User: The target is a bacterial DNA-binding response regulator of the OmpR family, possibly just one domain of it: MKKKLLIVDDDLSILKLLNFILSKDYDCVVKNNGIDAFGWLEDGNFPDLILSDLQMPYFDGQSFAKNVKISGFYRDIPVLLLSAAHDLDEQVSNMPFKIDGYMHKPFKPNELKSAINQLLQVYESSHV

The starting design is a 63-residue minibinder: MLTLDELAARLSPEERAVLERLRRKNIRIFYGEDGEEPAEEMDRLYAELLQADPNFIEDVMAQ

Modelled complex:
């Protein structure tokens, strides 16, 4: 049974390309903004991992990740953030909540899959 | 399976311009720079994507 990913990015061409690449290994749901992504969670949907762009207009990836991680219902879902920010390490270290992973852009498809799988494996290992 | 050039030949001039803009952008996002090998990898991905999602260009243009 494929793991389910929620993929959030405001750029439709990136979303469709990510969906195409990742759907070979995962069951993917794509949303083009944080409001609709969080609404999808609130409809009772629970992915195995959330992949979100950090730099989105209006409801950015940090705000989206914050709302996930402060929720008693969703906080255990691993979140992987993507960003081109030069100071990404500093931005993540300054967040008032713990993020599960992040990657700099550019990212190669195989490296992205490896990062996703590593976070998914950590979750399964927590039952030991 | 058709190549990206063969698929692009079926597009209008406006659609081809959009495709080229998206292709260049996504090479930078996924590979970091526009070069021969990243371009070839992106071309293969776009050829597969356009065949799997025939409305891809129209959907992006409507965004």

How does it sit on the target?

Advisor: The structures and outcomes described here all come from computation, not experiment. The binder covers a target helix spanning Leu12 to Lys24 and the loops beside it. In the binder's second helix, Lys25 forms a salt bridge with target Asp11, while Asn26, Ile29 and Phe30 lie along target Ser13, Ile14, Leu17, Leu18 and Phe107. Its third helix covers target Leu17, Phe20 and Ile21, and its last stretch meets target Leu12, Ser13 and Lys16.

User: What does Pro38Glu do, in the binder's third helix?

Advisor: It ranks better and becomes the running best. Neither residue keeps a steady contact with the target, and binder Phe30 loses its packing on target Pro109, so the contacts don't explain the gain. Replacing proline may help the helix form.

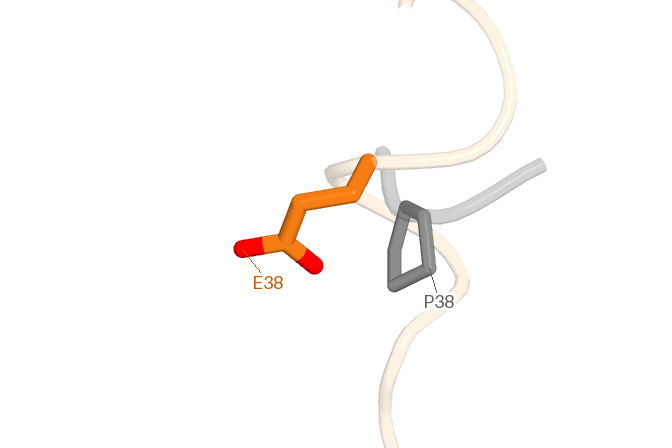
Pro38Glu, with the old side chain gray and the new one orange; target residues, blue in these close-ups, are too distant to appear. In every panel, a dashed line is a polar contact in that particular model; the text goes by what most predictions agree on, which may be fewer bonds.

User: And Leu45Asp, further along that helix?

Advisor: This candidate ranks worse. Leucine packs against target Ile21, whereas aspartate only grazes target Leu17, Phe20, Ile21 and Lys24. Binder Phe30 regains target Pro109, but a short, charged side chain is probably a poor cover for this greasy patch.

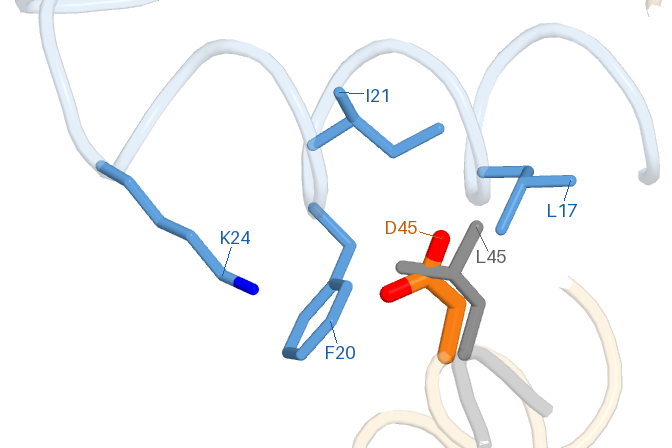
Leu45Asp beside target Leu17, Phe20, Ile21 and Lys24.

User: How does Asn26Phe fare, in the second helix?

Advisor: It ranks better and is carried forward. In the running best, asparagine rests on target Leu17, while phenylalanine spans target Ser13, Ile14 and Leu17, plausibly burying more nonpolar surface. Its neighbors adjust too: binder Lys25, Phe30 and Tyr31 pick up target Ile14, Pro109 and Lys108 respectively, though binder Ile29 stops packing on target Phe107.

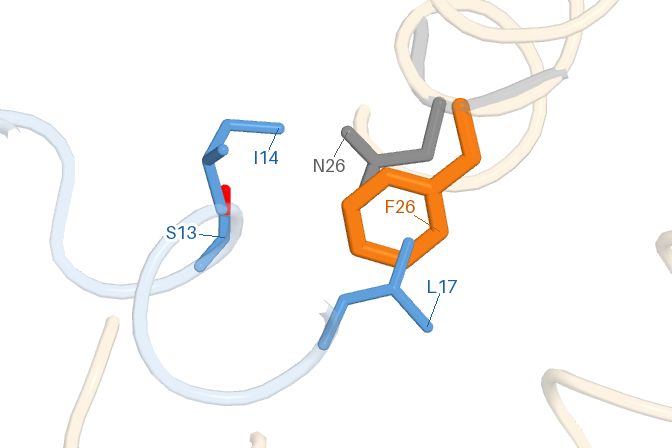
Asn26Phe with target Ser13, Ile14 and Leu17.

User: What about Ile29Met, one turn along?

Advisor: The candidate ranks better, so Met29 joins Glu38 and Phe26 in the running best. Both residues touch target Ile14 and make a backbone-to-backbone hydrogen bond with target Phe107. Methionine also packs against target Leu18 and Phe107, and binder Phe30 gains target Lys108. A longer, unbranched chain seems to reach further into this hydrophobic groove.

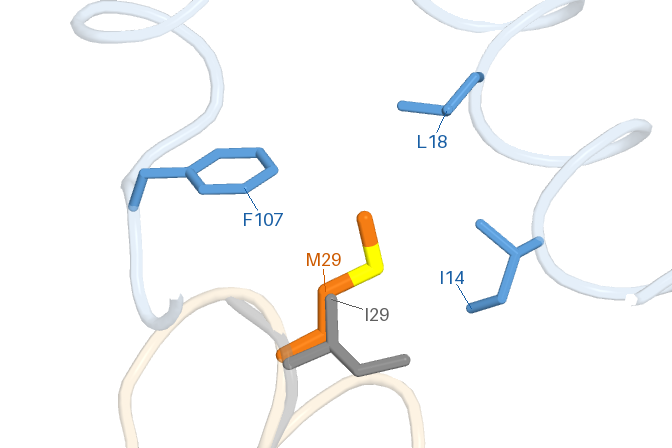
Ile29Met with target Ile14, Leu18 and Phe107.

User: What happens with Lys25Gln, in the same helix?

Advisor: The ranking gets worse. Lysine pairs with target Asp11, hydrogen bonds to target Ser13 and leans on target Ile14. Glutamine keeps the Ile14 contact and hydrogen bonds to Asp11, but gives up the salt bridge and the Ser13 bond. A neutral amide appears to be an incomplete substitute for the positive charge.

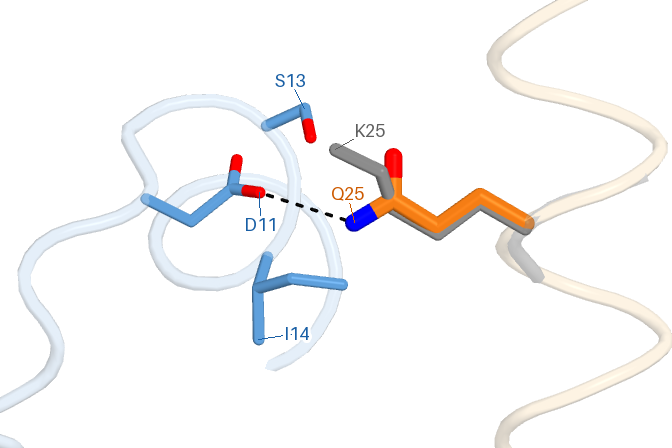
Lys25Gln near target Asp11, Ser13 and Ile14.

User: And Tyr31Pro, also in the second helix?

Advisor: That mutation ranks far worse. Tyrosine lies against target Lys108, while proline has no lasting target contact. The pose shifts as well: binder Leu22 and Phe26 leave target Ser13, and binder Lys25 leaves target Ile14. Binder Phe26, Glu38 and Met42 newly meet target Pro106, Lys108 and Pro109 respectively. Proline lacks the backbone NH used in helical hydrogen bonds, so it may distort this helix.

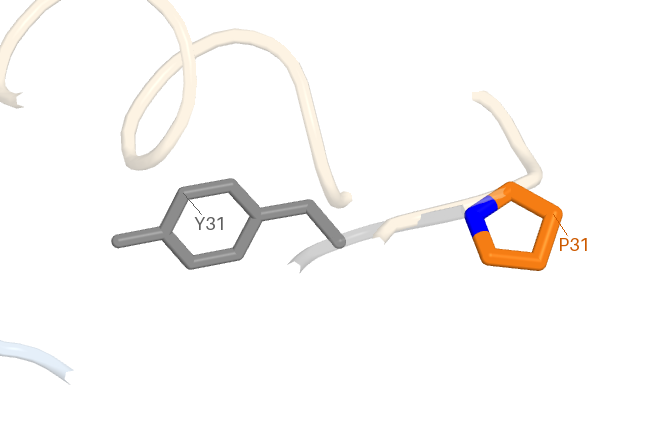
Tyr31Pro, with the old binder laid onto the new pose and no target residue near enough to draw.

User: What does Ser12Thr do, in a binder loop?

Advisor: It ranks about the same, and the running best keeps serine. Neither side chain holds a contact with the target, so an added methyl group presumably has little to affect.

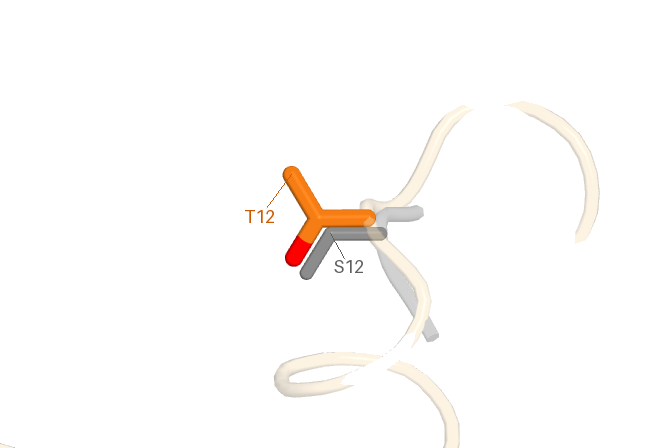
Binder Ser12Thr, with no target residue in range.

User: How about Leu22Phe, in the second helix?

Advisor: This one ranks worse. Both residues pack on target Ser13, so the contacts offer no explanation. The ring finds no new partner and may simply fit the space less comfortably.

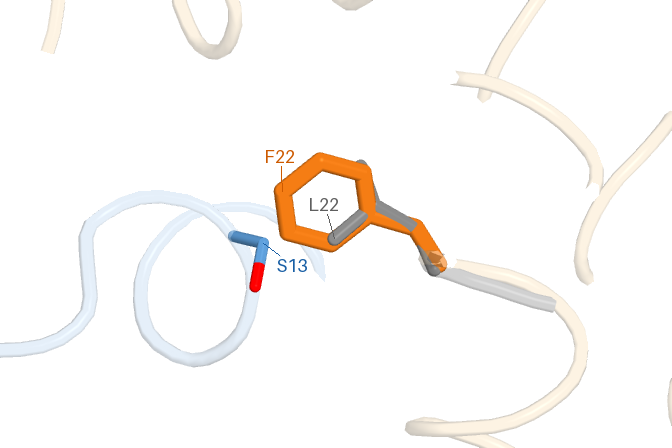
Leu22Phe next to target Ser13.

User: What comes of Lys25Asn?

Advisor: It ranks worse than the running best. Lysine's links to target Asp11, Ser13 and Ile14 all disappear, and the short asparagine makes no steady replacement. Together with the glutamine result, this suggests that the position benefits from both reach and positive charge.

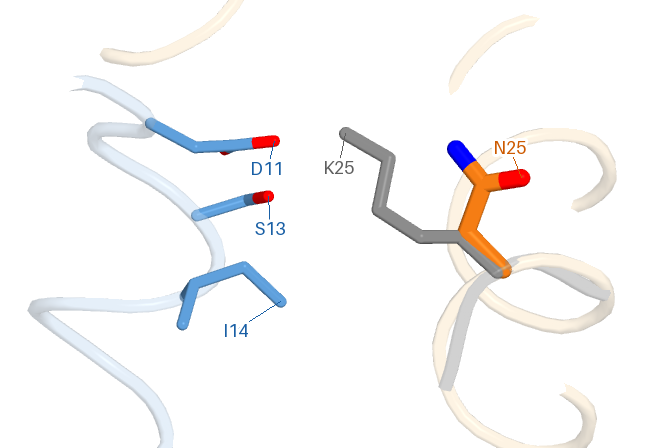
Lys25Asn near target Asp11, Ser13 and Ile14.

User: And Gln63Glu, at the binder's C-terminus?

Advisor: The ranking is essentially unchanged, so glutamine stays. Glutamine hydrogen bonds to the backbone of target Asp10 and Leu12 and packs on Leu12, while glutamate retains only the packing. Those bonds, at a probably mobile chain end, seem to count for little.

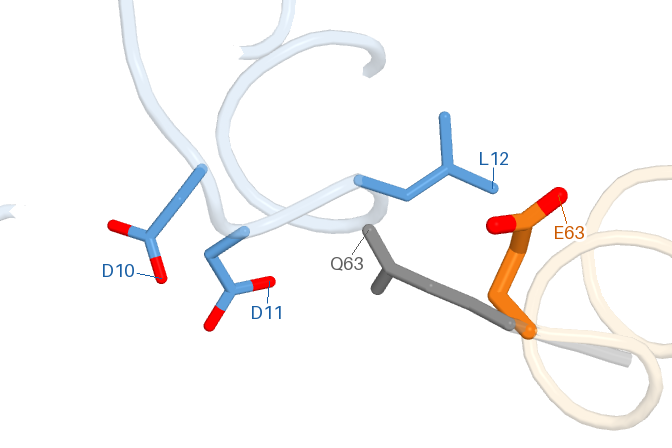
Gln63Glu with target Asp10, Asp11 and Leu12.

User: How does Phe26Met compare?

Advisor: It ranks far worse. Methionine touches the same target Ser13, Ile14 and Leu17, so the list of partners doesn't account for the drop. A flat, rigid ring may fill this surface in a way that a flexible chain cannot.

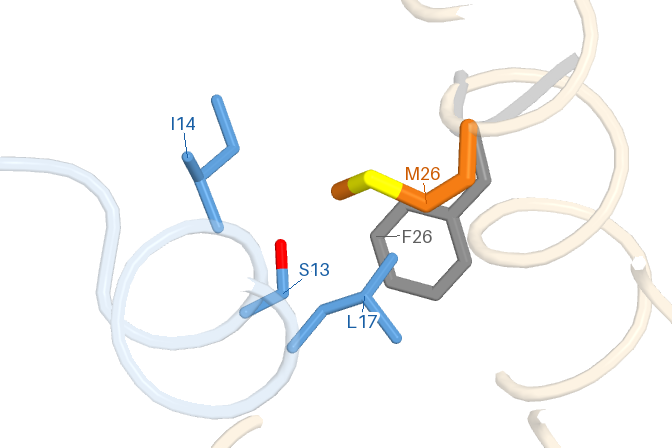
Phe26Met against target Ser13, Ile14 and Leu17.

User: What about Phe26Tyr?

Advisor: Tyrosine ranks worse. It keeps the packing on target Ser13, Ile14 and Leu17 and even adds a hydrogen bond to the Ser13 backbone. Crowding or burying the hydroxyl may cost more than that bond returns. The drop is smaller than with methionine, consistent with the ring being useful.

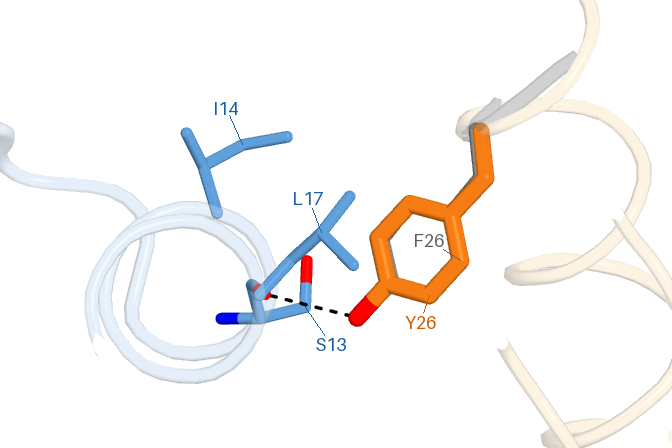
Phe26Tyr against target Ser13, Ile14 and Leu17.

User: What does Phe56Trp do, in the fourth helix?

Advisor: The candidate ranks far worse. Both rings rest on target Ser13 and Lys16, but with tryptophan, binder Gln63 loses its hydrogen bond to the target Leu12 backbone. Since Gln63Glu sheds that bond harmlessly, the likelier cause is a bulky ring disturbing how the helix sits.

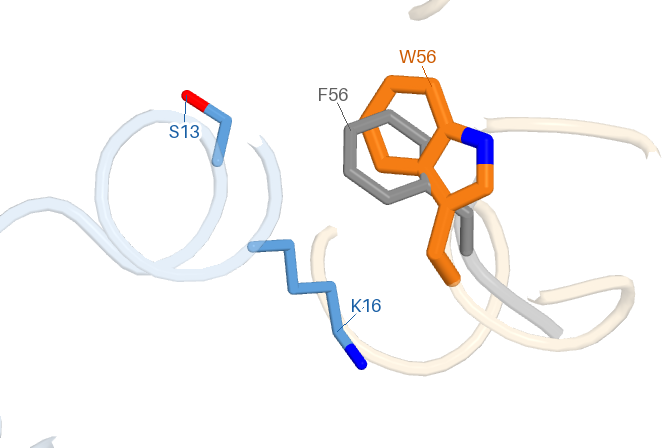
Phe56Trp with target Ser13 and Lys16.

User: And Phe26Ser?

Advisor: Serine ranks far worse. Where phenylalanine covers target Ser13, Ile14 and Leu17, it merely brushes Leu17. Binder Lys25 also loses its hydrogen bond to target Ser13, although binder Phe30 gains target Leu18. So small a side chain probably leaves a gap in the interface.

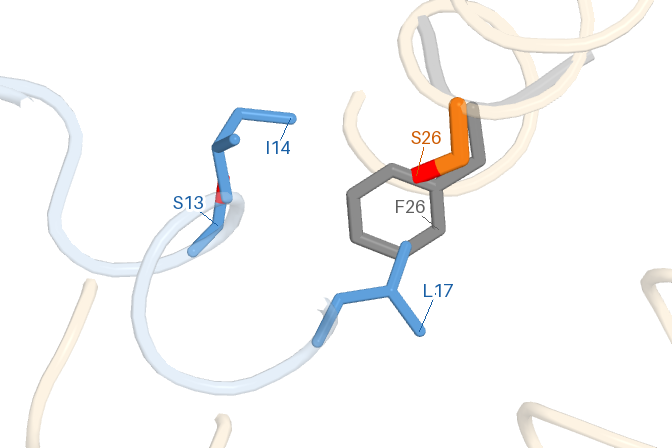
Phe26Ser beside target Ser13, Ile14 and Leu17.

User: How does Leu49Gln fare, in the third helix?

Advisor: It comes out far worse in the ranking. Like leucine, glutamine packs on target Leu17 and Phe20, and it adds a hydrogen bond to the target Lys16 backbone. Elsewhere, binder Met42 gains target Leu17 and binder Gln63 loses its bond to target Leu12. The likely problem is a polar amide buried against hydrophobic side chains.

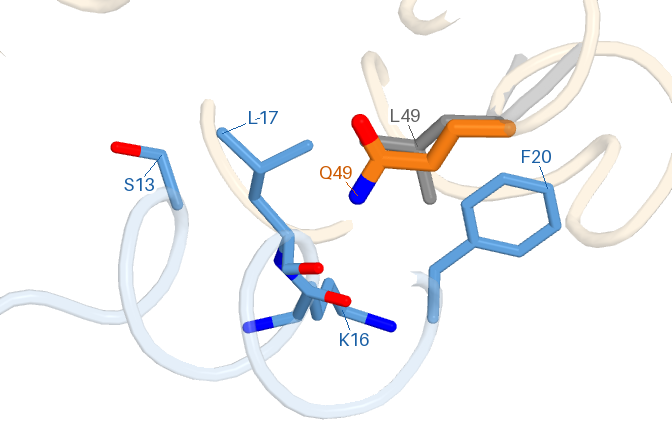
Leu49Gln with target Ser13, Lys16, Leu17 and Phe20.

User: What about Arg28Phe, in the second helix?

Advisor: It ranks worse, for reasons the contacts don't reveal. Each side chain only skims target Pro106. The mutation may leave a hydrophobic ring exposed to water where arginine is comfortable.

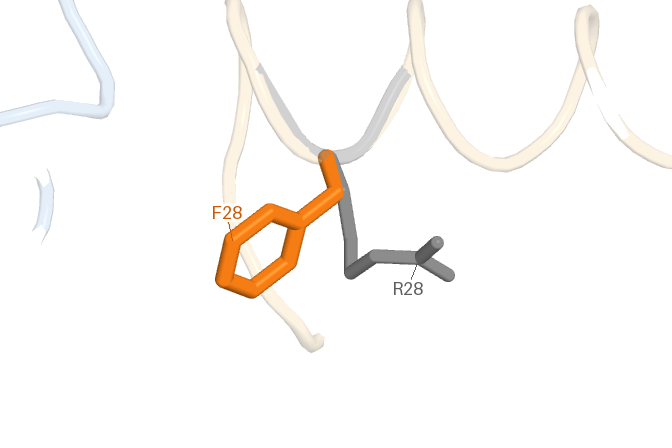
Arg28Phe, with no target residue close enough to show.

User: And Asp59Asn, in the fourth helix?

Advisor: The result is a worse ranking. Aspartate packs against target Lys16 and forms a salt bridge with it, whereas asparagine scarcely reaches target Leu12 or Lys16. Binder Gln63 again loses its bond to the target Leu12 backbone. With the two side chains so alike in size, the missing negative charge is the probable cause.

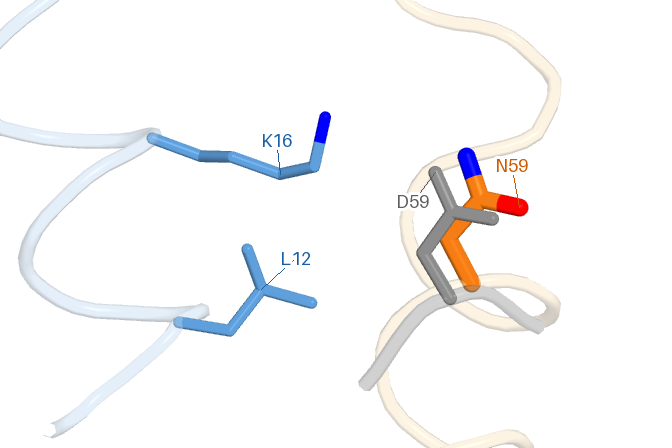
Asp59Asn near target Leu12 and Lys16.

User: What does Phe30Tyr do, in the second helix?

Advisor: It ranks far worse. Both rings pack among target Leu17, Ile21, Phe107, Lys108 and Pro109, so no lost partner explains it. The hydroxyl gains no hydrogen bond with the target, and this largely nonpolar pocket may have no room for it.

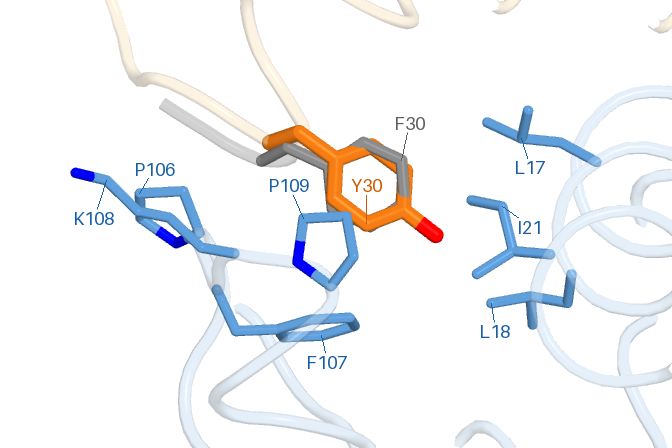
Phe30Tyr among target Leu17, Leu18, Ile21, Pro106, Phe107, Lys108 and Pro109.

User: Which design is best overall?

Advisor: The one carrying Pro38Glu/Asn26Phe/Ile29Met. It ranks far better than the start, and its interface is predicted with confidence, though whether it really binds is unknown. Its sequence is: MLTLDELAARLSPEERAVLERLRRKFIRMFYGEDGEEEAEEMDRLYAELLQADPNFIEDVMAQ

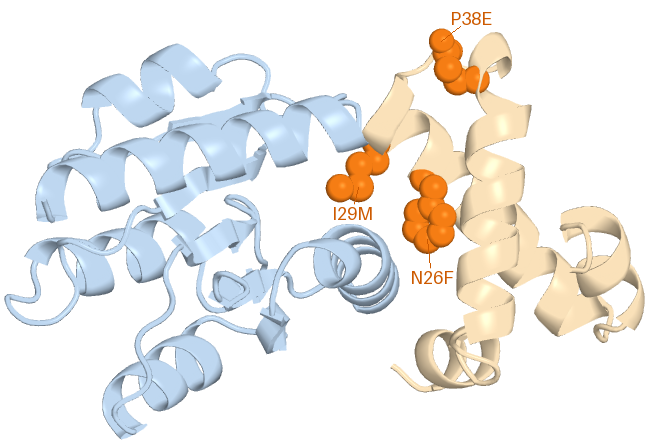
The final complex, with the target pale blue, the binder pale orange and the side chains that differ from the start as orange spheres.

User: What does this target want from a binder?

Advisor: The predictions favor close-fitting nonpolar side chains over target Ile14, Leu17, Leu18, Phe20, Ile21 and Phe107. On the binder, that means phenylalanine at 26 and 30, methionine at 29 and leucine at 45 and 49, with Phe56 resting on target Ser13 and Lys16. Around the rim they favor complementary charges, with binder Lys25 facing target Asp11 and binder Asp59 facing target Lys16. They also prefer glutamate to proline at binder position 38, away from the target, while the changes tried at binder positions 12 and 63 make little difference.

They disfavor polar groups in the hydrophobic center, even ones that add a hydrogen bond, and a small or flexible replacement for binder Phe26. The other things to avoid in the binder are extra bulk at 22 or 56, phenylalanine at 28, proline at 31 and neutral amides in place of Lys25 or Asp59.